Scientist: Universal stress protein F from Escherichia coli O157:H7 presents a site where tyrosines and aliphatic side chains lie among acidic residues. How does a nanobody cover the greasy parts while accommodating the charges?

The target is: MNRTILVPIDISDSELTQRVISHVEAEAKIDDAEVHFLTVIPSLPYYASLGLAYSAELPAMDDLKAEAKSQLEEIIKKFKLPTDRVHVHVEEGSPKDRILELAKKIPAHMIIIASHRPDITTYLLGSNAAAVVRHAECSVLVVR

The starting nanobody is: EVQLVESGGGLVQAGGSLRLSCVASGIDRISKEMAWYRQPPGNERDWVATILGFPSLYADSVKGRFTVSRDNAKNTLYLQMNSLEPEDTATYYCWDGLRKIWGQGTLVTVSS

This is the structural model for those sequences.
């Protein structure tokens, strides 16, 4: 009945988030869509690869997910959406894989995703956005 | 050439606050892994805080008092330092963890 919109959010990049707010609000308003926000955090092997000086300071994965969820919930307050139509997801791993998996599961009618600007040329969309466009089974709106 | 320039240091009374800035030039965007270190007079450089995109990590001696943050639009890393103690006296350095470059440092002196 109502459309389902999947909105991946990078909680570490407020500029990218800011770019999608008006587009998400507009699309959700058309048919009172359900909006699913997703943030994907890196797995523990990724953090271990960055450096050893502070590796002992890393929280457990469940604590990282709880903190990411809290930050995502604060970001979602910036979107003027009815709270009963908002759904929150936190996943661990590869952003492109988790986005595509959730898009199949809910299922999503549309994905709204921001593209990273430094590599925007005629043939580059950013690695996650490009993979999502290529493999999604639903419409994808890429915001630049 | 990529350069990191710290600012905001100075003399402050114990219990006071300062905000340090680290502005990057020569790049479009600061790295996801950025850090603050400090070197007390006559001592080794110590880790203070790291921002990894997500999460932010802090040395035990500064947890709850210091907050690291970033503004990607300005290519700037920040360190908000509250409840300063004389032991926080040091030269503070910005560190880019991916490019492996240091800033020039900014001196913070906390008087009793």
């Amino acid at each position: 009945m109502n459309r389902t919109i999947l909105v991946p959010i990078d909680i570490s990049d407020s500029e990218l988030t800011q770019r999608v707010i008006s587009h998400v609000e507009a699309e959700a308003k058309i048919d009172d869509a359900e909006v699913h926000f997703l943030t994907v955090i890196p797995s523990l092997p990724y953090y271990a690869s960055l450096g050893l000086a502070y590796s002992a300071e890393l929280p457990a994965m469940d604590d990282l997910k709880a903190e990411a969820k809290s930050q995502l919930e604060e970001i979602i307050k910036k979107f003027k959406l009815p709270t009963d139509r908002v759904h929150v997801h936190v996943e661990e791993g590869s952003p492109k894989d988790r986005i595509l998996e959730l898009a199949k599961k809910i299922p999503a009618h549309m994905i709204i995703i921001a593209s990273h600007r430094p590599d925007i040329t005629t043939y580059l969309l950013g690695s996650n956005a490009a993979a999502v466009v290529r493999h999604a089974e639903c419409s994808v709106l890429v915001v630049r | 050439e990529v350069q990191l320039v710290e600012s905001g240091g100075g003399l402050v009374q114990a219990g006071g606050s300062l905000r340090l800035s680290c502005v990057a030039s020569g790049i479009d965007r600061i790295s996801k892994e950025m850090a603050w270190y400090r070197q007390p007079p006559g001592n080794e450089r110590d880790w203070v805080a790291t921002i990894l995109g997500f999460p932010s990590l802090y040395a035990d001696s500064v947890k709850g008092r210091f907050t690291v943050s970033r503004d990607n639009a300005k290519n700037t890393l920040y360190l908000q330092m509250n409840s300063l103690e004389p032991e926080d006296t040091a030269t503070y350095y910005c560190w880019d963890g991916l490019r492996k470059i240091w800033g020039q440092g900014t001196l913070v002196t906390v008087s009793s």

Colleague: We can compare mutations against the template, the best design so far, numbering each chain sequentially. Nothing here is measured: structures and binding effects are all model predictions.

Scientist: What does Arg29Asp/Leu52Phe do? The binder's Arg29 in CDR1 hydrogen-bonds to target His116, and its Leu52 in CDR2 rests on target Tyr47 and Leu50.

Colleague: It is a far poorer predicted binder, with no reliable pose. Placing a carboxylate near an acidic surface may hurt, but the ring could contribute too.

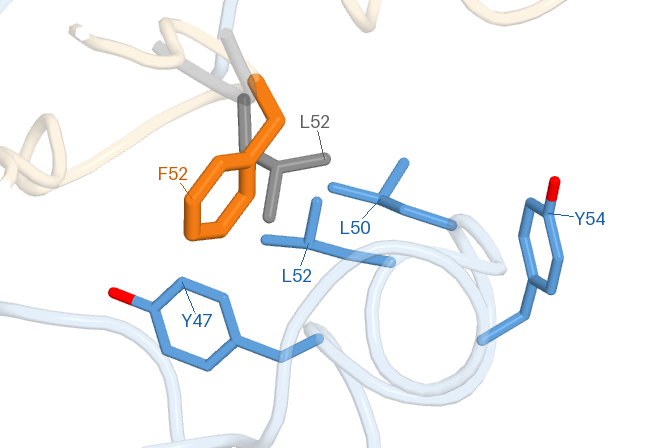
Leu52Phe near target Tyr47 and Leu50, with the old side chain gray, the new one orange and target residues blue. Each close-up shows one of several predicted models, with close polar atoms joined by dashes; some don't hold up in repeat predictions, and the text doesn't count them.

Scientist: And Lys32Asn/Phe54Val? Lys32 in CDR1 forms a salt bridge with target Asp10. Phe54 in CDR2 nestles against target Ile11, Ile41, Leu64, Glu67, Ala68 and Gln71, its backbone hydrogen-bonding to Tyr47.

Colleague: The calculation disfavors it and cannot place the binder confidently. A charge and a large ring disappear together, so either could be responsible.

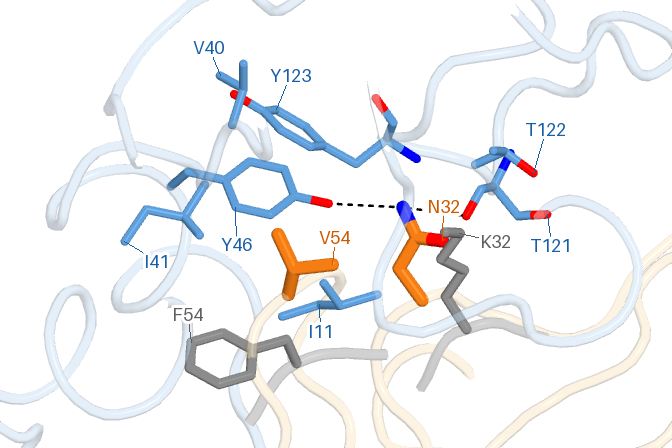
Lys32Asn/Phe54Val with target Ile11, Ile41 and Tyr46.

Scientist: Suppose the pair is Phe54Val/Tyr58Ile? Tyr58 in CDR2 only grazes target Glu57.

Colleague: That is predicted to destabilize the complex, and the pose is again uncertain. With Lys32 intact, suspicion falls on valine being too small for the ring's pocket.

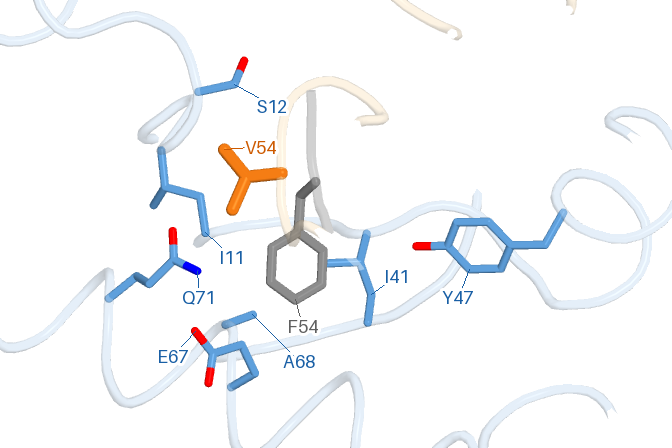
Phe54Val with target Ile11, Ile41 and Tyr47.

Scientist: Lys32Leu/Phe54Tyr alters the same salt bridge and pocket residue. What happens?

Colleague: It is a poorer predicted binder, without a dependable pose. Leucine cannot pair with target Asp10, and burying tyrosine's hydroxyl may be costly.

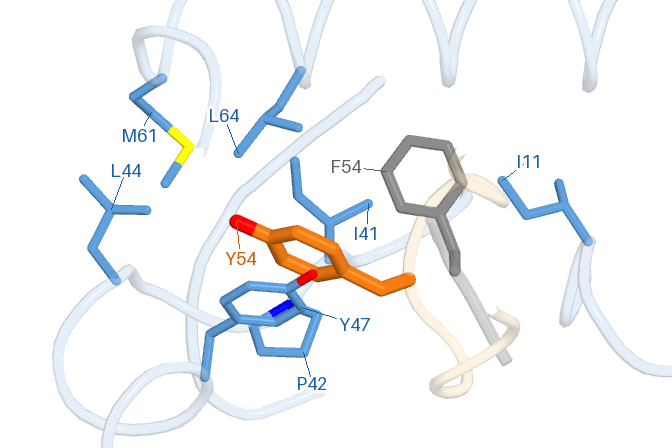
Lys32Leu/Phe54Tyr, showing position 54 with target Ile11, Ile41 and Leu64.

Scientist: What about Phe54His/Leu57Ser? Leu57 in CDR2 lies against target Tyr54 and Leu58.

Colleague: The calculation strongly disfavors it, and no convincing arrangement emerges. Both mutations put polar groups where hydrocarbon was, probably weakening the packing.

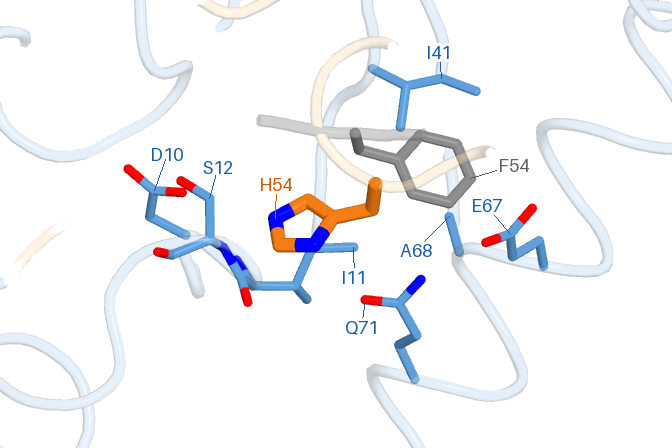
Phe54His/Leu57Ser, showing position 54 with target Ile11, Ile41 and Gln71.

Scientist: And Phe54Thr/Tyr58Phe, at the pocket and the light contact with target Glu57?

Colleague: It is a much poorer predicted binder, its placement unresolved. Tyr58 loses only a hydroxyl, so small, polar threonine is the likelier cause.

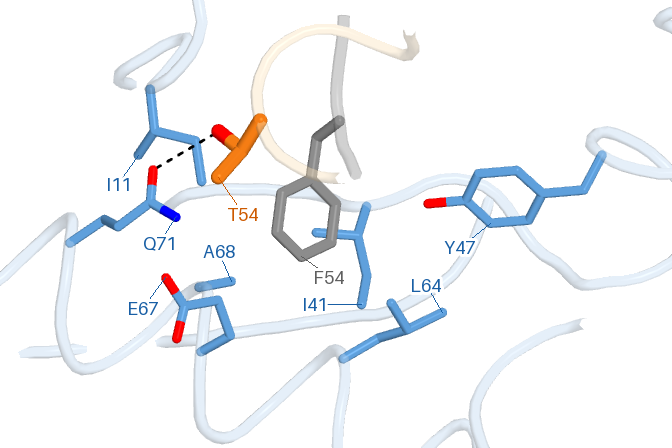
Phe54Thr/Tyr58Phe, showing position 54 with target Ile11, Ile41 and Leu64.

Scientist: Leu52Met/Phe54Val changes two residues that touch target Tyr47. How does it fare?

Colleague: It is predicted to destabilize the complex greatly, with no trustworthy pose. Valine has now fared poorly with each partner, suggesting that the pocket needs more bulk.

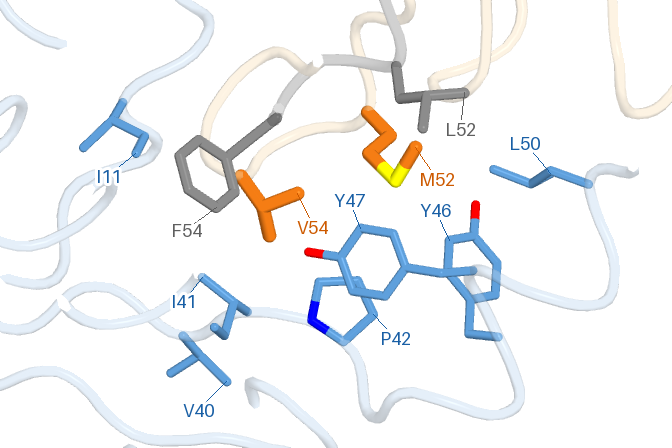
Leu52Met/Phe54Val with target Ile41, Tyr47 and Leu50.

Scientist: What about Asp28Thr/Pro55Leu? Asp28 in CDR1 makes no lasting contact, while Pro55 in CDR2 touches target Tyr47 and Leu64.

Colleague: This is a better predicted binder and becomes the template. Thr28 brushes target Asp119 and Ile120, and Leu55 rests on target Leu64. The Phe54 backbone switches its hydrogen bond from target Tyr47 to Gln71. Binder Glu33 gains contact with target Leu50, while binder Leu52 loses it. Removing a negative charge near an aspartate may help, as may freeing the loop from proline.

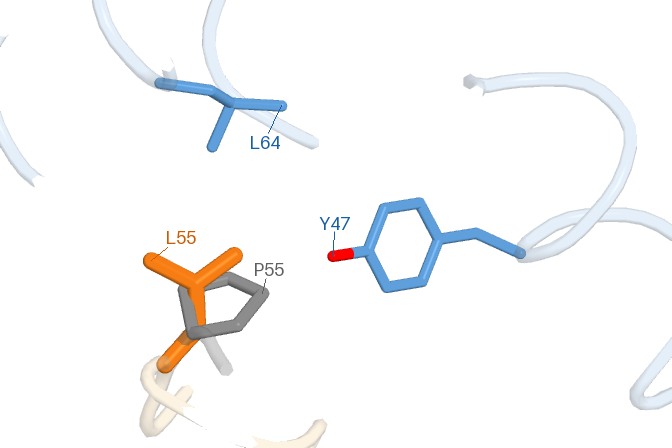
Asp28Thr/Pro55Leu, showing position 55 with target Tyr47 and Leu64.

Scientist: From there, Thr28Asp/Leu52Val? Thr28 has that light contact, and binder Leu52 now sits against target Tyr47 and Tyr54.

Colleague: The calculation disfavors it. Asp28 finds no stable partner, and Val52 touches target Tyr47 and Leu50 in a shifted pose. Arg29 loses target His116 and Lys32 loses target Asp10, which plausibly outweighs Leu57 reaching target Pro59.

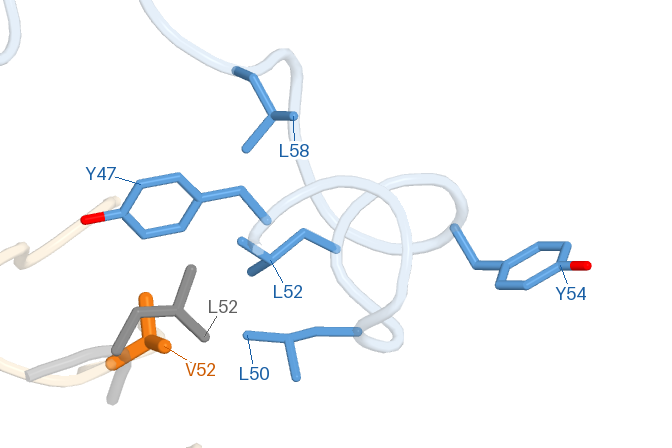
Thr28Asp/Leu52Val, showing position 52 with target Tyr47, Leu50 and Tyr54.

Scientist: And Lys32Arg/Glu33Asp? Lys32 pairs with target Asp10, while neighboring Glu33 hydrogen-bonds to target Tyr46 and leans on it and Leu50.

Colleague: It is a poorer predicted binder. Arg32 keeps the salt bridge and adds a hydrogen bond to target Ser12. Asp33 keeps its hydrogen bond but no longer packs against Tyr46, and Leu57 loses target Tyr54. Side-chain length may matter even when charge is preserved.

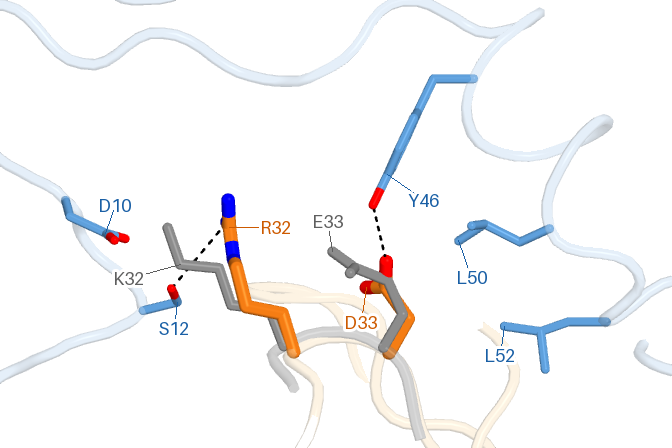
Lys32Arg/Glu33Asp with target Asp10, Ser12, Tyr46 and Leu50.

Scientist: What of Phe54Leu/Gly97Asn? Phe54 occupies its pocket, and Gly97 in CDR3 skims target Leu50 and Leu52.

Colleague: The pair is predicted to destabilize the complex, leaving the pose in doubt. Leucine may fill the pocket less well than a flat ring, and asparagine may suit its nonpolar neighbors poorly.

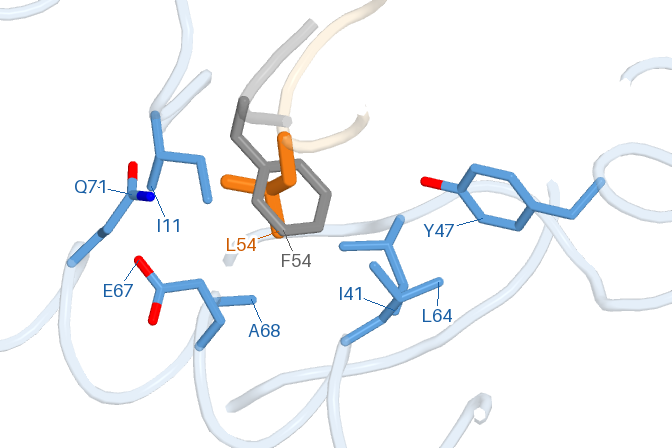
Phe54Leu/Gly97Asn, showing position 54 with target Ile11, Ile41 and Gln71.

Scientist: And Leu52Arg/Gly53Ser? Binder Leu52 contacts target Tyr47 and Tyr54, and Gly53 just reaches target Ser12.

Colleague: It is disfavored by the calculation. Arg52 hydrogen-bonds to target Ser49 and the Tyr46 backbone and packs against Tyr46 and Leu50, while Ser53 makes only faint contacts. The binder shifts, and Glu33 trades its hydrogen bond from target Tyr46 to Tyr54. The new bonds may not repay the cost of partly burying a charge.

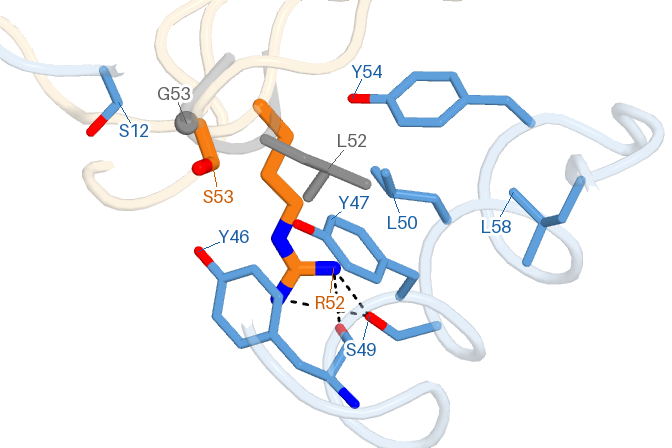
Leu52Arg/Gly53Ser with target Ser12, Tyr46, Ser49 and Leu50.

Scientist: Lys32Thr/Leu52Tyr changes the partner of target Asp10 and that same leucine. What follows?

Colleague: Predicted binding is essentially unchanged, and the template stays. Thr32 has no persistent contact, but the pose moves and Arg29 takes over the bridge to Asp10. Tyr52 settles against target Pro42, Tyr46 and Leu50, while Leu55 loses target Leu64. Gains and losses appear to cancel.

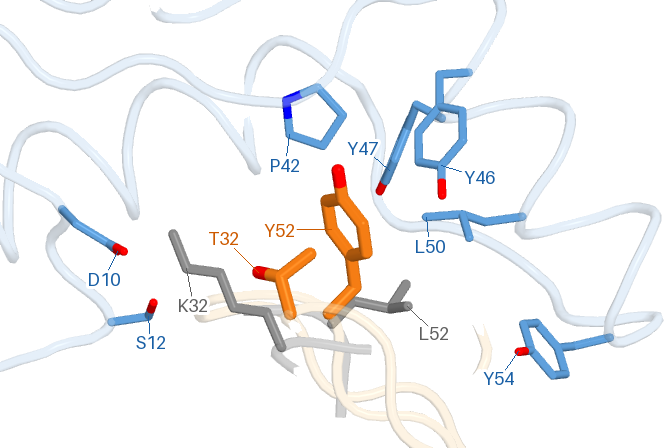
Lys32Thr/Leu52Tyr with target Asp10, Pro42, Tyr46 and Leu50.

Scientist: Then Arg29Gly/Lys32Thr? In the template, Arg29 bridges to target Asp13 and hydrogen-bonds to His116, while Lys32 holds Asp10.

Colleague: It is a far poorer predicted binder, with no credible pose. Thr32 was tolerated alongside Arg29 and Tyr52, so this acidic patch probably needs at least one positive partner.

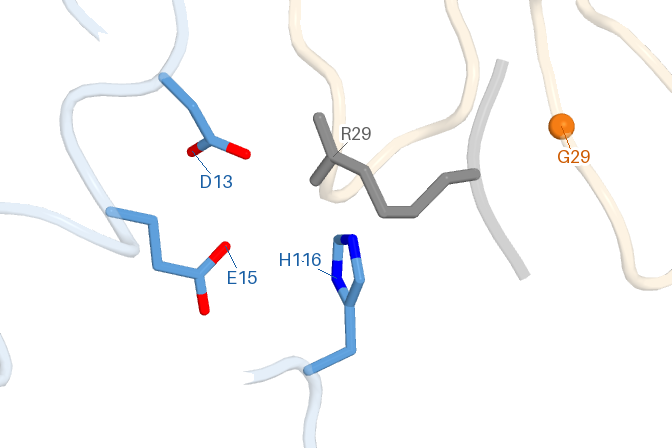
Arg29Gly/Lys32Thr, showing position 29 with target Asp13, Glu15 and His116.

Scientist: What about Thr50Ile/Gly97Ile? Thr50 in CDR2 lies on target Tyr54, and Gly97 hardly reaches the target's Leu50 and Leu52.

Colleague: The pair is predicted to stabilize the complex greatly and becomes the template. Ile50 keeps the Tyr54 contact, Ile97 and binder Leu98 both meet target Leu50, and framework Trp47 gains contact with target Glu57. More buried hydrocarbon is the likely reason, though neither isoleucine can be credited alone.

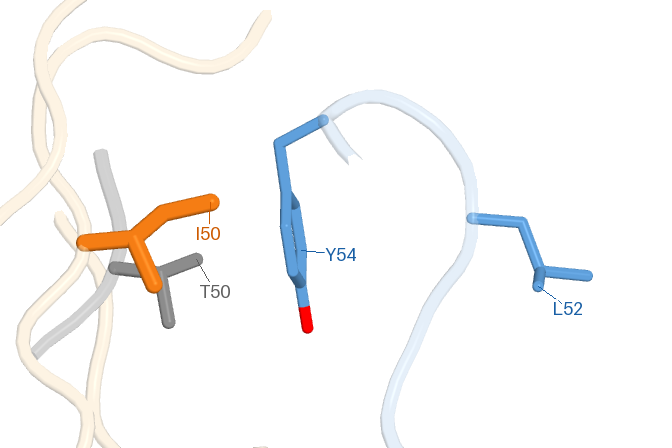
Thr50Ile/Gly97Ile, showing position 50 with target Leu52 and Tyr54.

Scientist: And Leu57Phe/Leu98Glu? Leu57 now rests on target Glu57, and Leu98 in CDR3 on target Leu50.

Colleague: The calculation disfavors it heavily. Phe57 spreads across target Glu57, Leu58 and Pro59, but Glu98 makes no lasting contact. Trading hydrophobic cover for a carboxylate probably accounts for part of the loss.

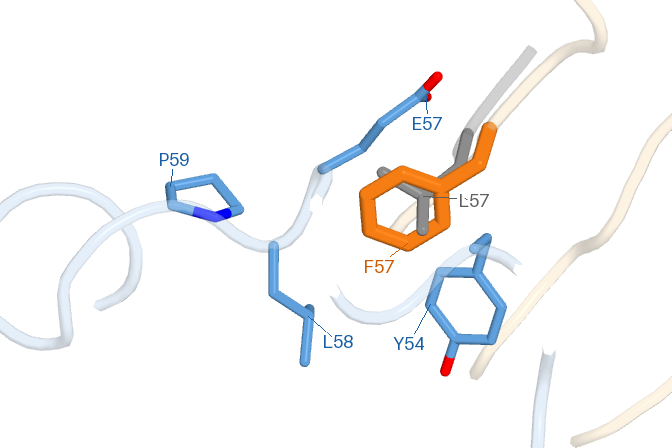
Leu57Phe/Leu98Glu, showing position 57 with target Glu57, Leu58 and Pro59.

Scientist: How about Gly53Leu/Leu57Phe, at the residues beside target Ser12 and Glu57?

Colleague: It is predicted to destabilize the complex severely, and the pose becomes unreliable. Phe57 permitted a pose in the previous round, so Leu53 may crowd the interface or strain the loop.

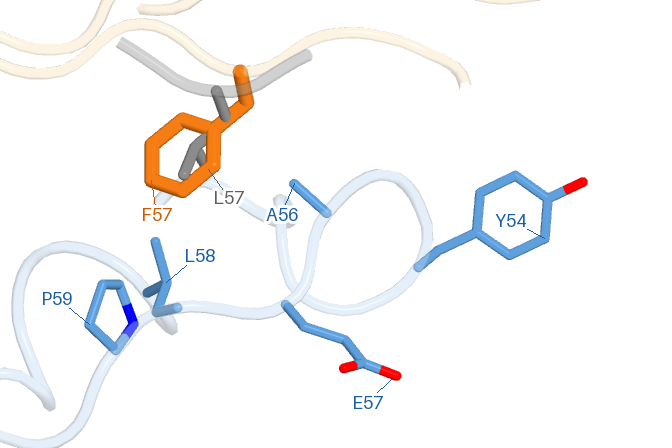
Gly53Leu/Leu57Phe, showing position 57 with target Tyr54, Glu57 and Pro59.

Scientist: And Lys32Arg/Leu57Phe, at the contacts with target Asp10 and Glu57?

Colleague: It is a poorer predicted binder. Arg32 again engages target Asp10 and Ser12, Phe57 touches target Glu57 and Pro59, and Leu55 gains target Tyr47, while Trp47 loses Glu57. These contacts do not clearly explain the decline.

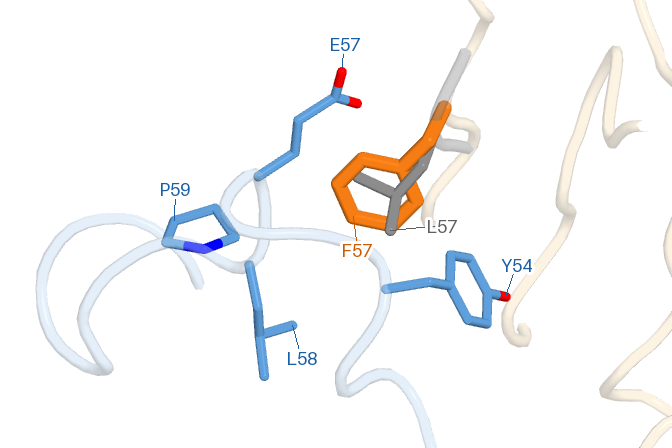
Lys32Arg/Leu57Phe, showing position 57 with target Glu57 and Pro59.

Scientist: Which design is best overall?

Colleague: The one carrying Asp28Thr/Thr50Ile/Pro55Leu/Gly97Ile. It is a far better predicted binder than the start, with a moderately confident interface.

Its sequence is: EVQLVESGGGLVQAGGSLRLSCVASGITRISKEMAWYRQPPGNERDWVAIILGFLSLYADSVKGRFTVSRDNAKNTLYLQMNSLEPEDTATYYCWDILRKIWGQGTLVTVSS

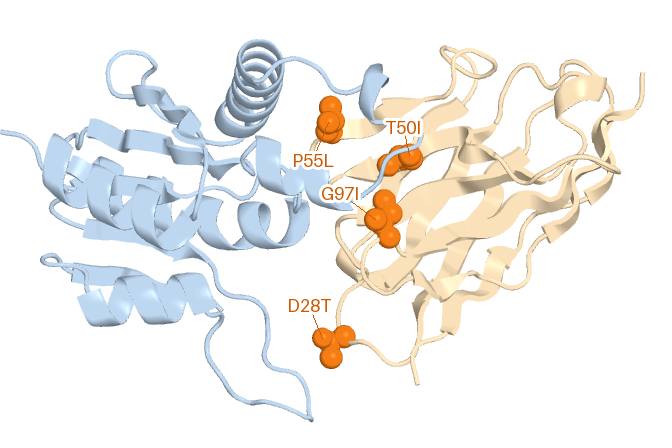
The final complex, with the target pale blue, the binder pale orange and the mutated side chains as orange spheres.

Scientist: So what does this target want?

Colleague: The predictions favor Phe54 in the pocket by target Ile11 and Ile41, and positive Arg29 and Lys32 facing target Asp13 and Asp10. They favor hydrophobic cover from Ile50 and Trp47 on target Tyr54, Leu55 on target Pro59 and Leu64, and Ile97 and Leu98 on target Leu50. Binder Glu33 hydrogen-bonds to target Tyr46, and binder Leu52 packs on Tyr47, though tyrosine there was tolerated in a shifted pose.

They disfavor replacing Phe54, removing both CDR1 positive charges, enlarging Gly53 or Leu57, and placing acids at binder positions 28, 29 or 98. Because mutations always came in pairs, each single-position preference remains an inference.